Side-chain replacements in a minibinder against ribonuclease HII

The target was bacterial ribonuclease HII: MLTPLFTCEMTGEDNLVFERYLKRQGYDRIAGCDEVGRGPLAGPVVAAAVILPGDLCASQFIDSKQLSHKKRVELNLRLTEMGAHIGIGVVSQSKIDSLNILQASLLAMKRAVENLARPAPDYILVDGKFNVPLAIPQQALIKGESKSGSIAAASIVAKVARDQMMTELHDKFPQYNFIKNKGYPTREHREAIIKHGPCPLHRLSFKGVREHA

The starting minibinder was: MSEEDREDVEEFIRELLEEVGDPEELEEFLDEARMMIDNVDMPLEEAKQFIREVVLKYLEMAASR

The two are predicted to dock like this:
């Protein structure tokens, strides 16, 4: 007999369904993992791993997709204040060129998990189709930031970290305006590559860069 | 999970899909739920609760678009 989902008793206001059932099965340190920066023509790919505190109201992280920069920074600070455990992994543009973007992303996520404070997580919820290359139990979730508050938190942390890194890199190479475009292939950025050629931060293997190397 | 329990879960899913529809995105989400049920060897009644909550989460996501 179906329990009547159709009576509109929605429990989906929080984003912790996977985490809650993992905890019921005895998993205690559940990390969400996500990366940012696969699409840019310059700079690193950055991943984060986040273990949320056990008493978190997930509604605050239900939808991180359309957040302003200011709101992301605020939520990132709140995660630290609430006692979340955070690890960040970074893979450089030169390493991206020597590997490829998929393997660089997986390596960044591996590094993010390894940079969490001990003890290691006992389960990972990872955004996308591929597992982190670690021997920790895990589940990949396509569009995972919509399905997991832990992944949504990781998405926020990774974005804030990468944006700050690109802001700092702008000081070295202001002609590409990384502070605004964060290395993404905007019209302005593509035009700057044509005018000035690529800089050492550019991913020489990427379309839009290799043509002008 | 026994083969009998797995068949019970699949029947439960089929009944839910008759009520809410069977779009491809929901099937993908349910496949992820099935994988977790197997990964953690989830007991039958917990698996049914989990499946129900996954479908609820999908409906919430779909309504917010």
């Amino acid at each position: 007999m179906l329990t009547p989902l159709f009576t509109c008793e929605m429990t989906g206001e929080d984003n912790l369904v996977f985490e809650r059932y993992l905890k019921r099965q005895g998993y205690d340190r559940i990390a969400g993992c996500d990366e940012v920066g696969r699409g840019p023509l310059a700079g690193p790919v950055v991943a984060a791993a986040v273990i949320l505190p056990g008493d978190l109201c997930a509604s605050q992280f239900i939808d991180s997709k359309q957040l302003s920069h200011k709101k992301r920074v605020e939520l990132n600070l709140r995660l630290t204040e609430m006692g979340a455990h955070i690890g960040i992994g970074v893979v450089s543009q030169s390493k991206i060129d020597s590997l490829n973007i998929l393997q660089a992303s997986l390596l960044a996520m591996k590094r993010a998990v390894e940079n969490l404070a001990r003890p290691a997580p006992d389960y990972i919820l990872v955004d996308g189709k591929f597992n982190v290359p670690l021997a920790i139990p895990q589940q990949a979730l396509i569009k995972g930031e919509s399905k997991s508050g832990s992944i949504a938190a990781a998405s926020i942390v990774a974005k804030v970290a990468r944006d700050q890194m690109m802001t700092e890199l702008h000081d070295k190479f202001p002609q590409y305006n990384f502070i605004k475009n964060k290395g993404y292939p905007t019209r302005e950025h593509r035009e700057a590559i044509i005018k000035h050629g690529p800089c050492p931060l550019h991913r020489l293997s990427f379309k839009g860069v290799r043509e002008h190397a | 999970m026994s083969e009998e329990d797995r068949e019970d879960v699949e029947e439960f899913i089929r009944e839910l899909l008759e009520e809410v529809g069977d779009p491809e995105e929901l099937e993908e989400f349910l496949d992820e739920a099935r994988m977790m049920i197997d990964n953690v060897d989830m007991p039958l009644e917990e698996a049914k609760q989990f499946i129900r909550e996954v479908v609820l989460k999908y409906l919430e996501m779909a309504a917010s678009r």

All structures and outcomes here are computed predictions, untested by experiment.

The first mutant carried E25I in binder helix 2, where the glutamate grazed target K143. It was inferior to the starting design by the score, and its binding mode was uncertain. Removing an acid near a lysine may have cost some electrostatic attraction.

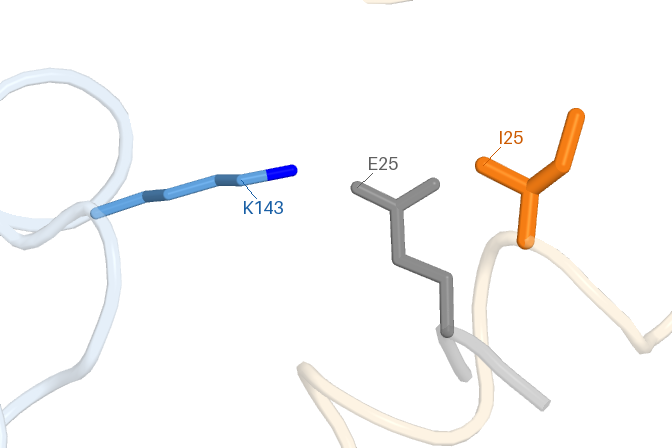
E25I beside target K143, with the old side chain gray, the new one orange and the target residue blue. These views use one predicted model apiece and draw its polar contacts as dashes; only those that persist from model to model count as bonds in the text.

E60R changed a helix 3 glutamate that lay against target G12. This mutant came out ahead in the prediction and became the running best. R60 packed against target D14 and formed a salt bridge with it, suggesting that a positive charge suited this acidic stretch. Elsewhere, binder K57 gained a hydrogen bond to the backbone of target S146, and binder R52 left target L5.

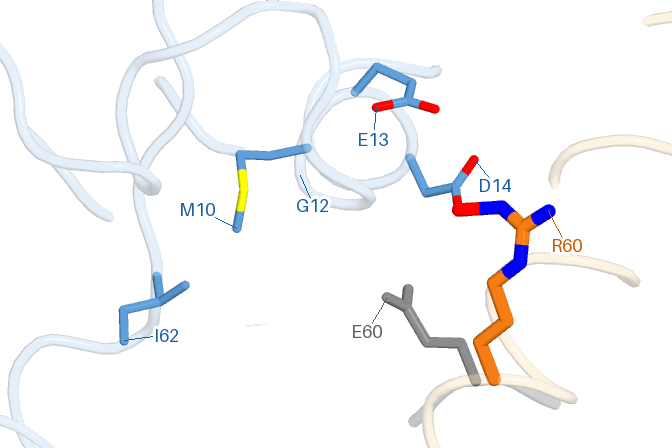
E60R with target G12, E13 and D14.

M36I/N39V altered helix 2, where M36 touched target F18, L22 and Q139, and N39 hydrogen-bonded to target Y123 and Q139. The pair was far inferior by the score and could not be placed reliably. Both new residues are beta-branched, which helices tend to disfavor, and valine cannot make side-chain hydrogen bonds, so either replacement could have contributed.

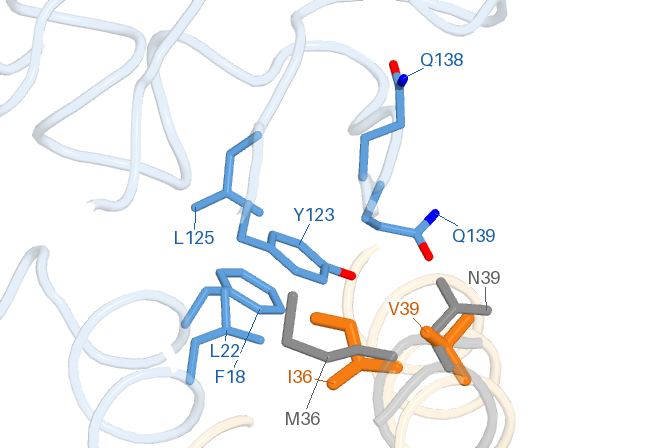
M36I/N39V with target F18, L22, Y123 and Q139.

M36L/V40Y/E53F replaced the same methionine, together with V40, which sat against target Q25, Y27 and Y123, and E53, which paired with target R20 and hydrogen-bonded to target Y21. It came out far behind in the prediction, with no dependable binding mode. Two added rings and a branched substitute for methionine may have fitted poorly.

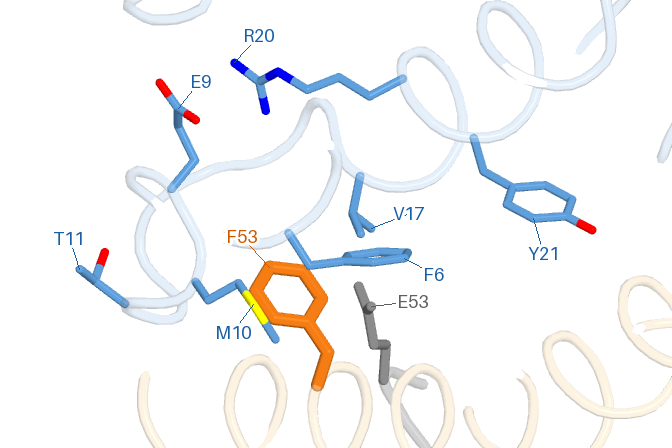
E53F with target V17, R20 and Y21.

E46V/K57A removed two charges from helix 3. E46 had formed a salt bridge with target R24, while K57 had touched target D14 and hydrogen-bonded to target N15 and the S146 backbone. By the score the mutant was far superior, and both replacements joined E60R in the running best. V46 rested on target Y21, A57 only brushed target D14 and V17, and binder M42 and M61 gained contacts with target Q25 and S146, respectively. Smaller nonpolar side chains may have let the helix seat better, although neither replacement was tested alone.

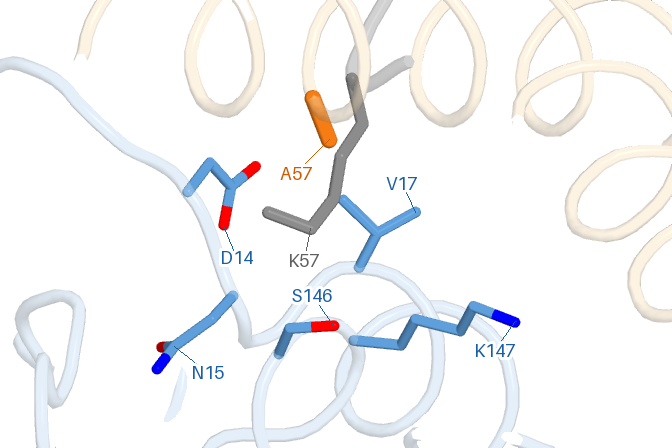
K57A with target D14, N15, V17 and S146.

E32I/M36D/Q49V involved three well-connected residues. E32 engaged target L141, K147 and the I142 backbone, M36 lay on target F18 and L22, and Q49 contacted target Y21 and R24. The mutant fell far behind the running best in the prediction, and its position on the target was unresolved. Plausible causes were the loss of the salt bridge to K147 and the placement of aspartate against a hydrophobic patch.

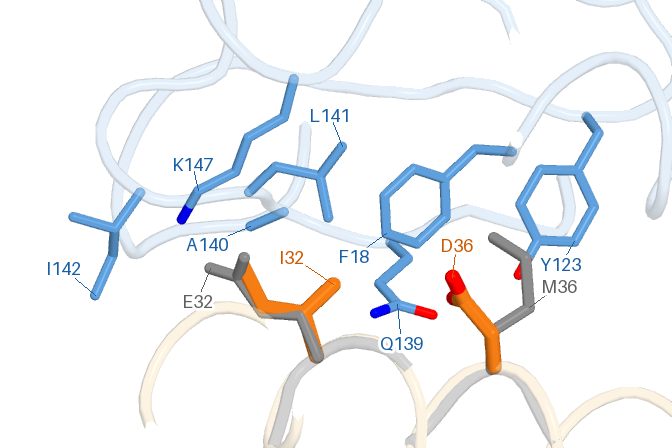
E32I and M36D, overlaid on the earlier design's pose, with target F18, L141, I142 and K147.

E28S shortened a helix 2 glutamate that touched target I142 and formed a salt bridge with target K147. The result was inferior by the score. S28 kept only a hydrogen bond to K147, while target F18 lost contact with binder F29 and gained it with binder E32. Serine probably compensated only partly for the charge pair and packing.

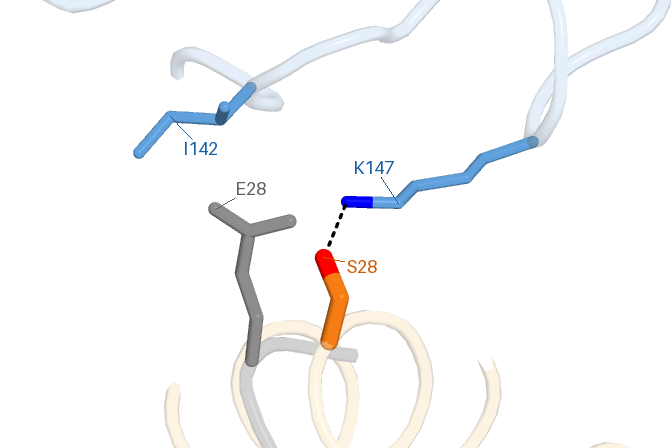
E28S with target I142 and K147.

E28R/D41E reversed the charge of that glutamate and lengthened a loop aspartate at the edge of target Q25. The prediction put it far behind and gave no trustworthy complex. Repulsion between R28 and target K147 was a likely factor, though an effect of D41E could not be excluded.

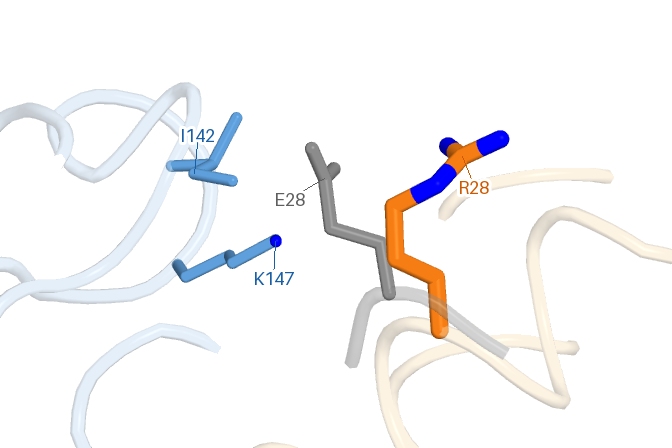
E28R with target I142 and K147.

In N39I/F50L/M61T, the original N39 hydrogen-bonded to target Q139, F50 nestled against target V17, F18 and Y21, and M61 touched target S146. This combination was far inferior by the score and lacked a well-defined pose. Leucine may have filled the aromatic site less well, but the binder also lost an amide and a long flexible side chain.

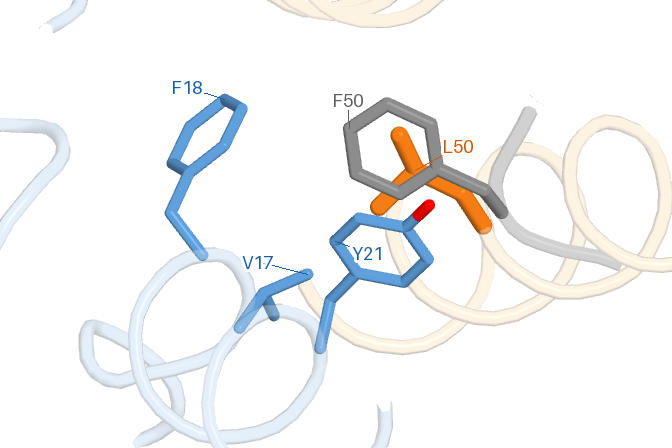
F50L with target V17, F18 and Y21.

A33K/D41Q/F50L combined the same leucine with replacements of A33, which had no lasting target contact, and D41, near target Q25. It came out far behind in the prediction, again without a reliable placement. The shared F50L was a candidate cause, as was fitting a long, charged lysine at an alanine site in helix 2.

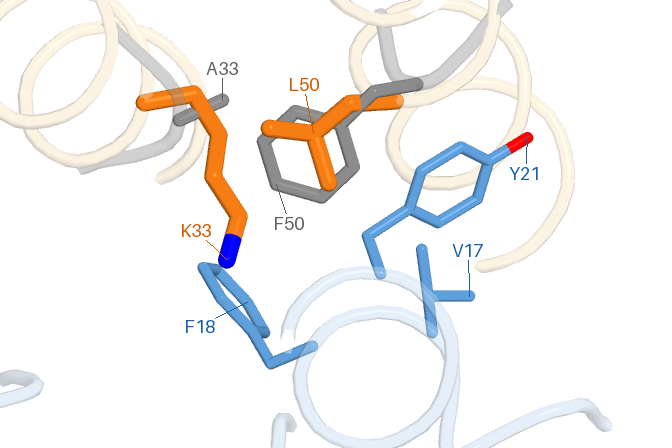
F50L and A33K, overlaid on the earlier design's pose, with target V17, F18 and Y21.

A33V/V46T/M61F changed that alanine, the valine on target Y21 and the methionine on target S146. By the score it was inferior. V33 remained off the target, T46 still met Y21, F61 lay against target D14 and N15, and binder V54 reached target F18. The contacts gave no clear explanation, although a hydroxyl at a nonpolar contact or a phenyl ring among polar residues could have been costly.

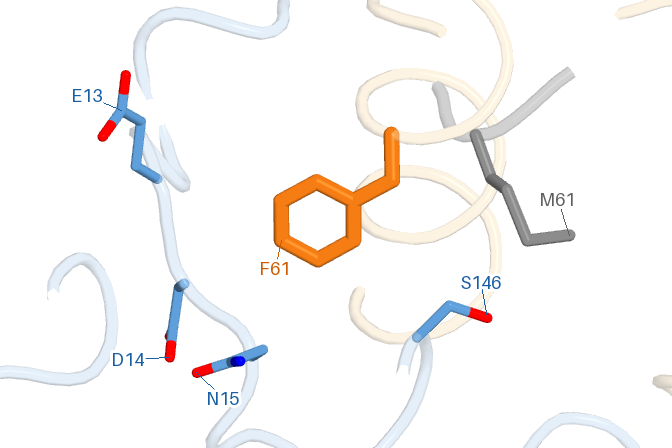
M61F with target D14, N15 and S146.

F50M/E53Y exchanged two helix 3 residues that both touched target Y21, with F50 also on target V17 and F18 and E53 paired with target R20. The mutant was far inferior by the score, and no convincing pose emerged. Loss of the ring at position 50, added bulk at 53, or both may have disturbed packing around Y21.

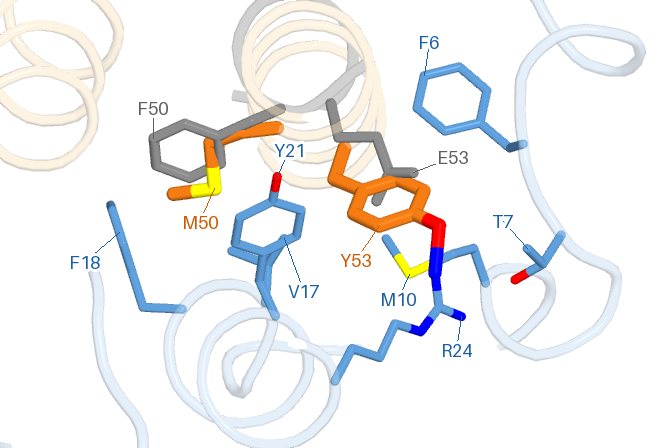
F50M/E53Y with target V17, F18 and Y21.

E53A truncated the same glutamate, which bonded to target R20 and Y21 but also sat near the like charge of target D14. It came out about level in the prediction and was not carried forward. A53 touched target M10, V17 and Y21, and binder M61 left target S146. Nonpolar packing and relief of repulsion may have offset the lost polar bonds.

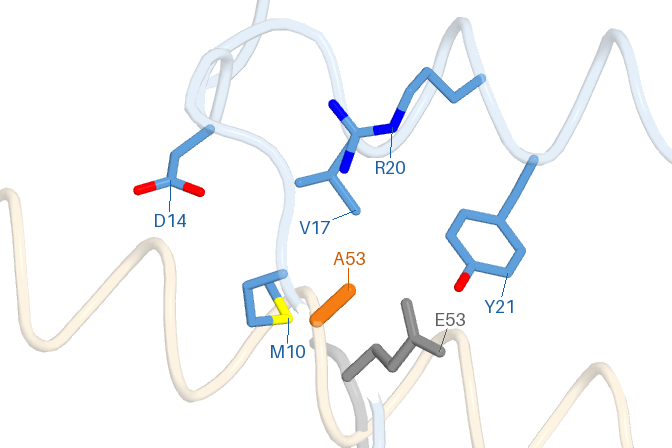
E53A with target M10, D14, V17, R20 and Y21.

M61L replaced the methionine that rested on target S146 near the end of helix 3. The prediction placed this mutant far behind. L61 scarcely reached S146, binder M42 lost target Q25, and binder E32 gained target F18. An unbranched chain may have fitted better here, but these modest shifts did not explain so large a drop, especially as E53A had lost the S146 contact without penalty.

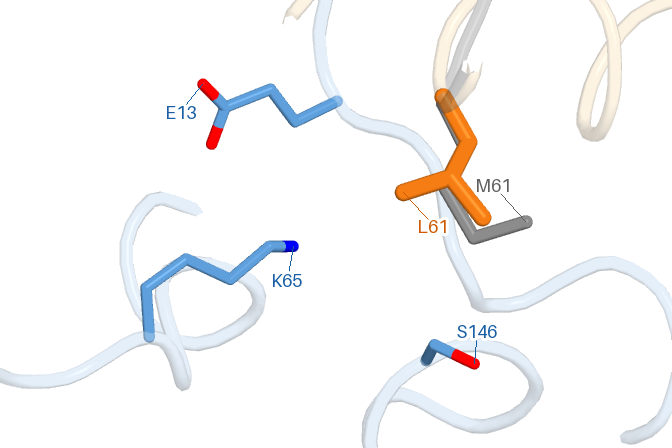
M61L with target E13, K65 and S146.

E28D/F50L/E53W shortened the acid paired with target K147 and again replaced F50 and E53 beside target Y21. It was far inferior by the score, with an indeterminate binding mode. This was consistent with a preference for phenylalanine at 50 and against a large ring at 53, without separating either from the effect of E28D.

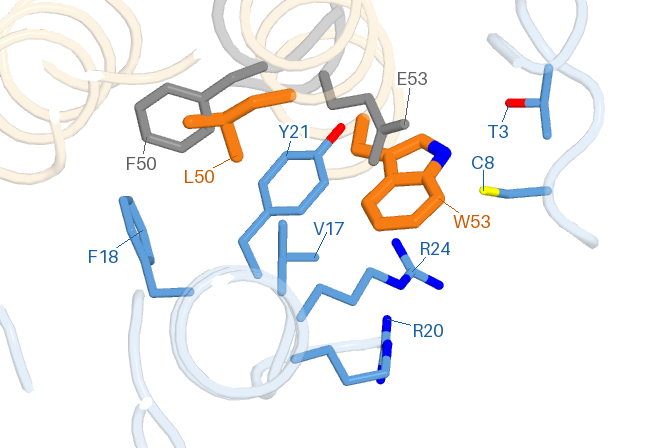
E53W and F50L with target V17, F18, R20 and Y21.

E28S/F29W/Q49E altered E28, which contacted target I142 and K147, F29, which lay on target F18 and K147, and Q49, which touched target Y21 and hydrogen-bonded to target R24. It came out far ahead in the prediction, and all three replacements entered the running best. S28 hydrogen-bonded to K147, W29 kept both partners of the phenylalanine, and E49 stayed on Y21 while forming a salt bridge with R24. Because E28S alone had been inferior, the gain probably arose from the larger ring, the new charge pair or the combination.

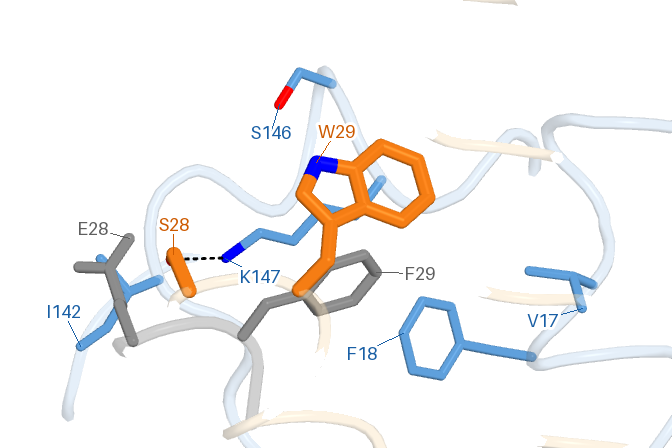
F29W and E28S with target F18, I142 and K147.

N39Y/R60L/R65G replaced the asparagine bonded to target Q139, the arginine paired with target D14, and the terminal arginine near the like charge of target K65. The mutant was far inferior by the score and could not be positioned with confidence. Any relief of repulsion was probably outweighed by the loss of the salt bridge or by the bulky tyrosine at 39.

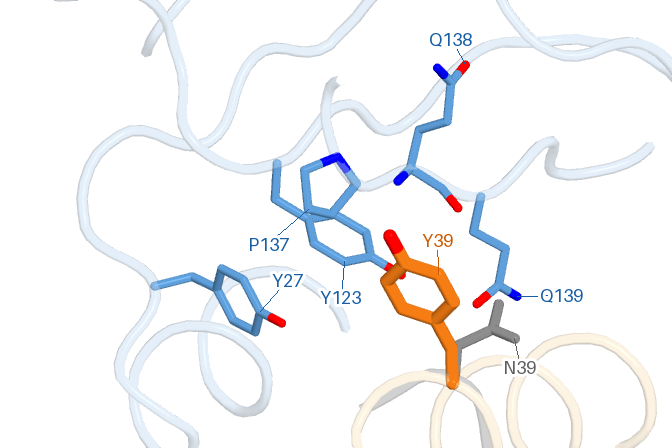
N39Y, overlaid on the earlier design's pose, with target Y27, Y123 and Q139.

The best design overall carried E28S/F29W/E46V/Q49E/K57A/E60R, was far superior to the start by the score, and had a confidently predicted interface: MSEEDREDVEEFIRELLEEVGDPEELESWLDEARMMIDNVDMPLEVAKEFIREVVLAYLRMAASR

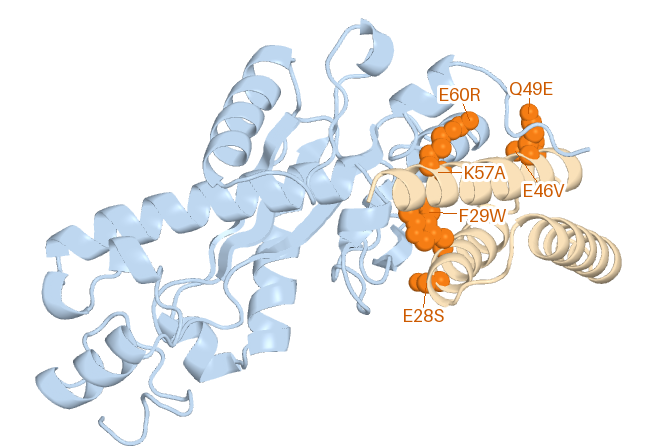
The final complex, with the target pale blue, the binder pale orange and side chains that differ from the start as orange spheres.

The predictions favored a nonpolar center, with binder W29, M36 and F50 around target F18, binder V46 and F50 on target Y21, and binder V40 against target Y27 and Y123. Around it they favored complementary polar groups, pairing binder E32, E49, R60 and N39 with target K147, R24, D14 and Q139, respectively. Alanine at binder position 57 and methionine at 61 completed the preferred set, while 53 accepted glutamate or alanine. Single replacements supported the choices at 53, 60 and 61, whereas the others rested on modelled contacts and combined replacements. The predictions disfavored binders with isoleucine at 25, leucine at 61 or serine alone at 28, as well as combinations that replaced M36, N39 or F50, put arginine at 28, or placed an aromatic ring at 53.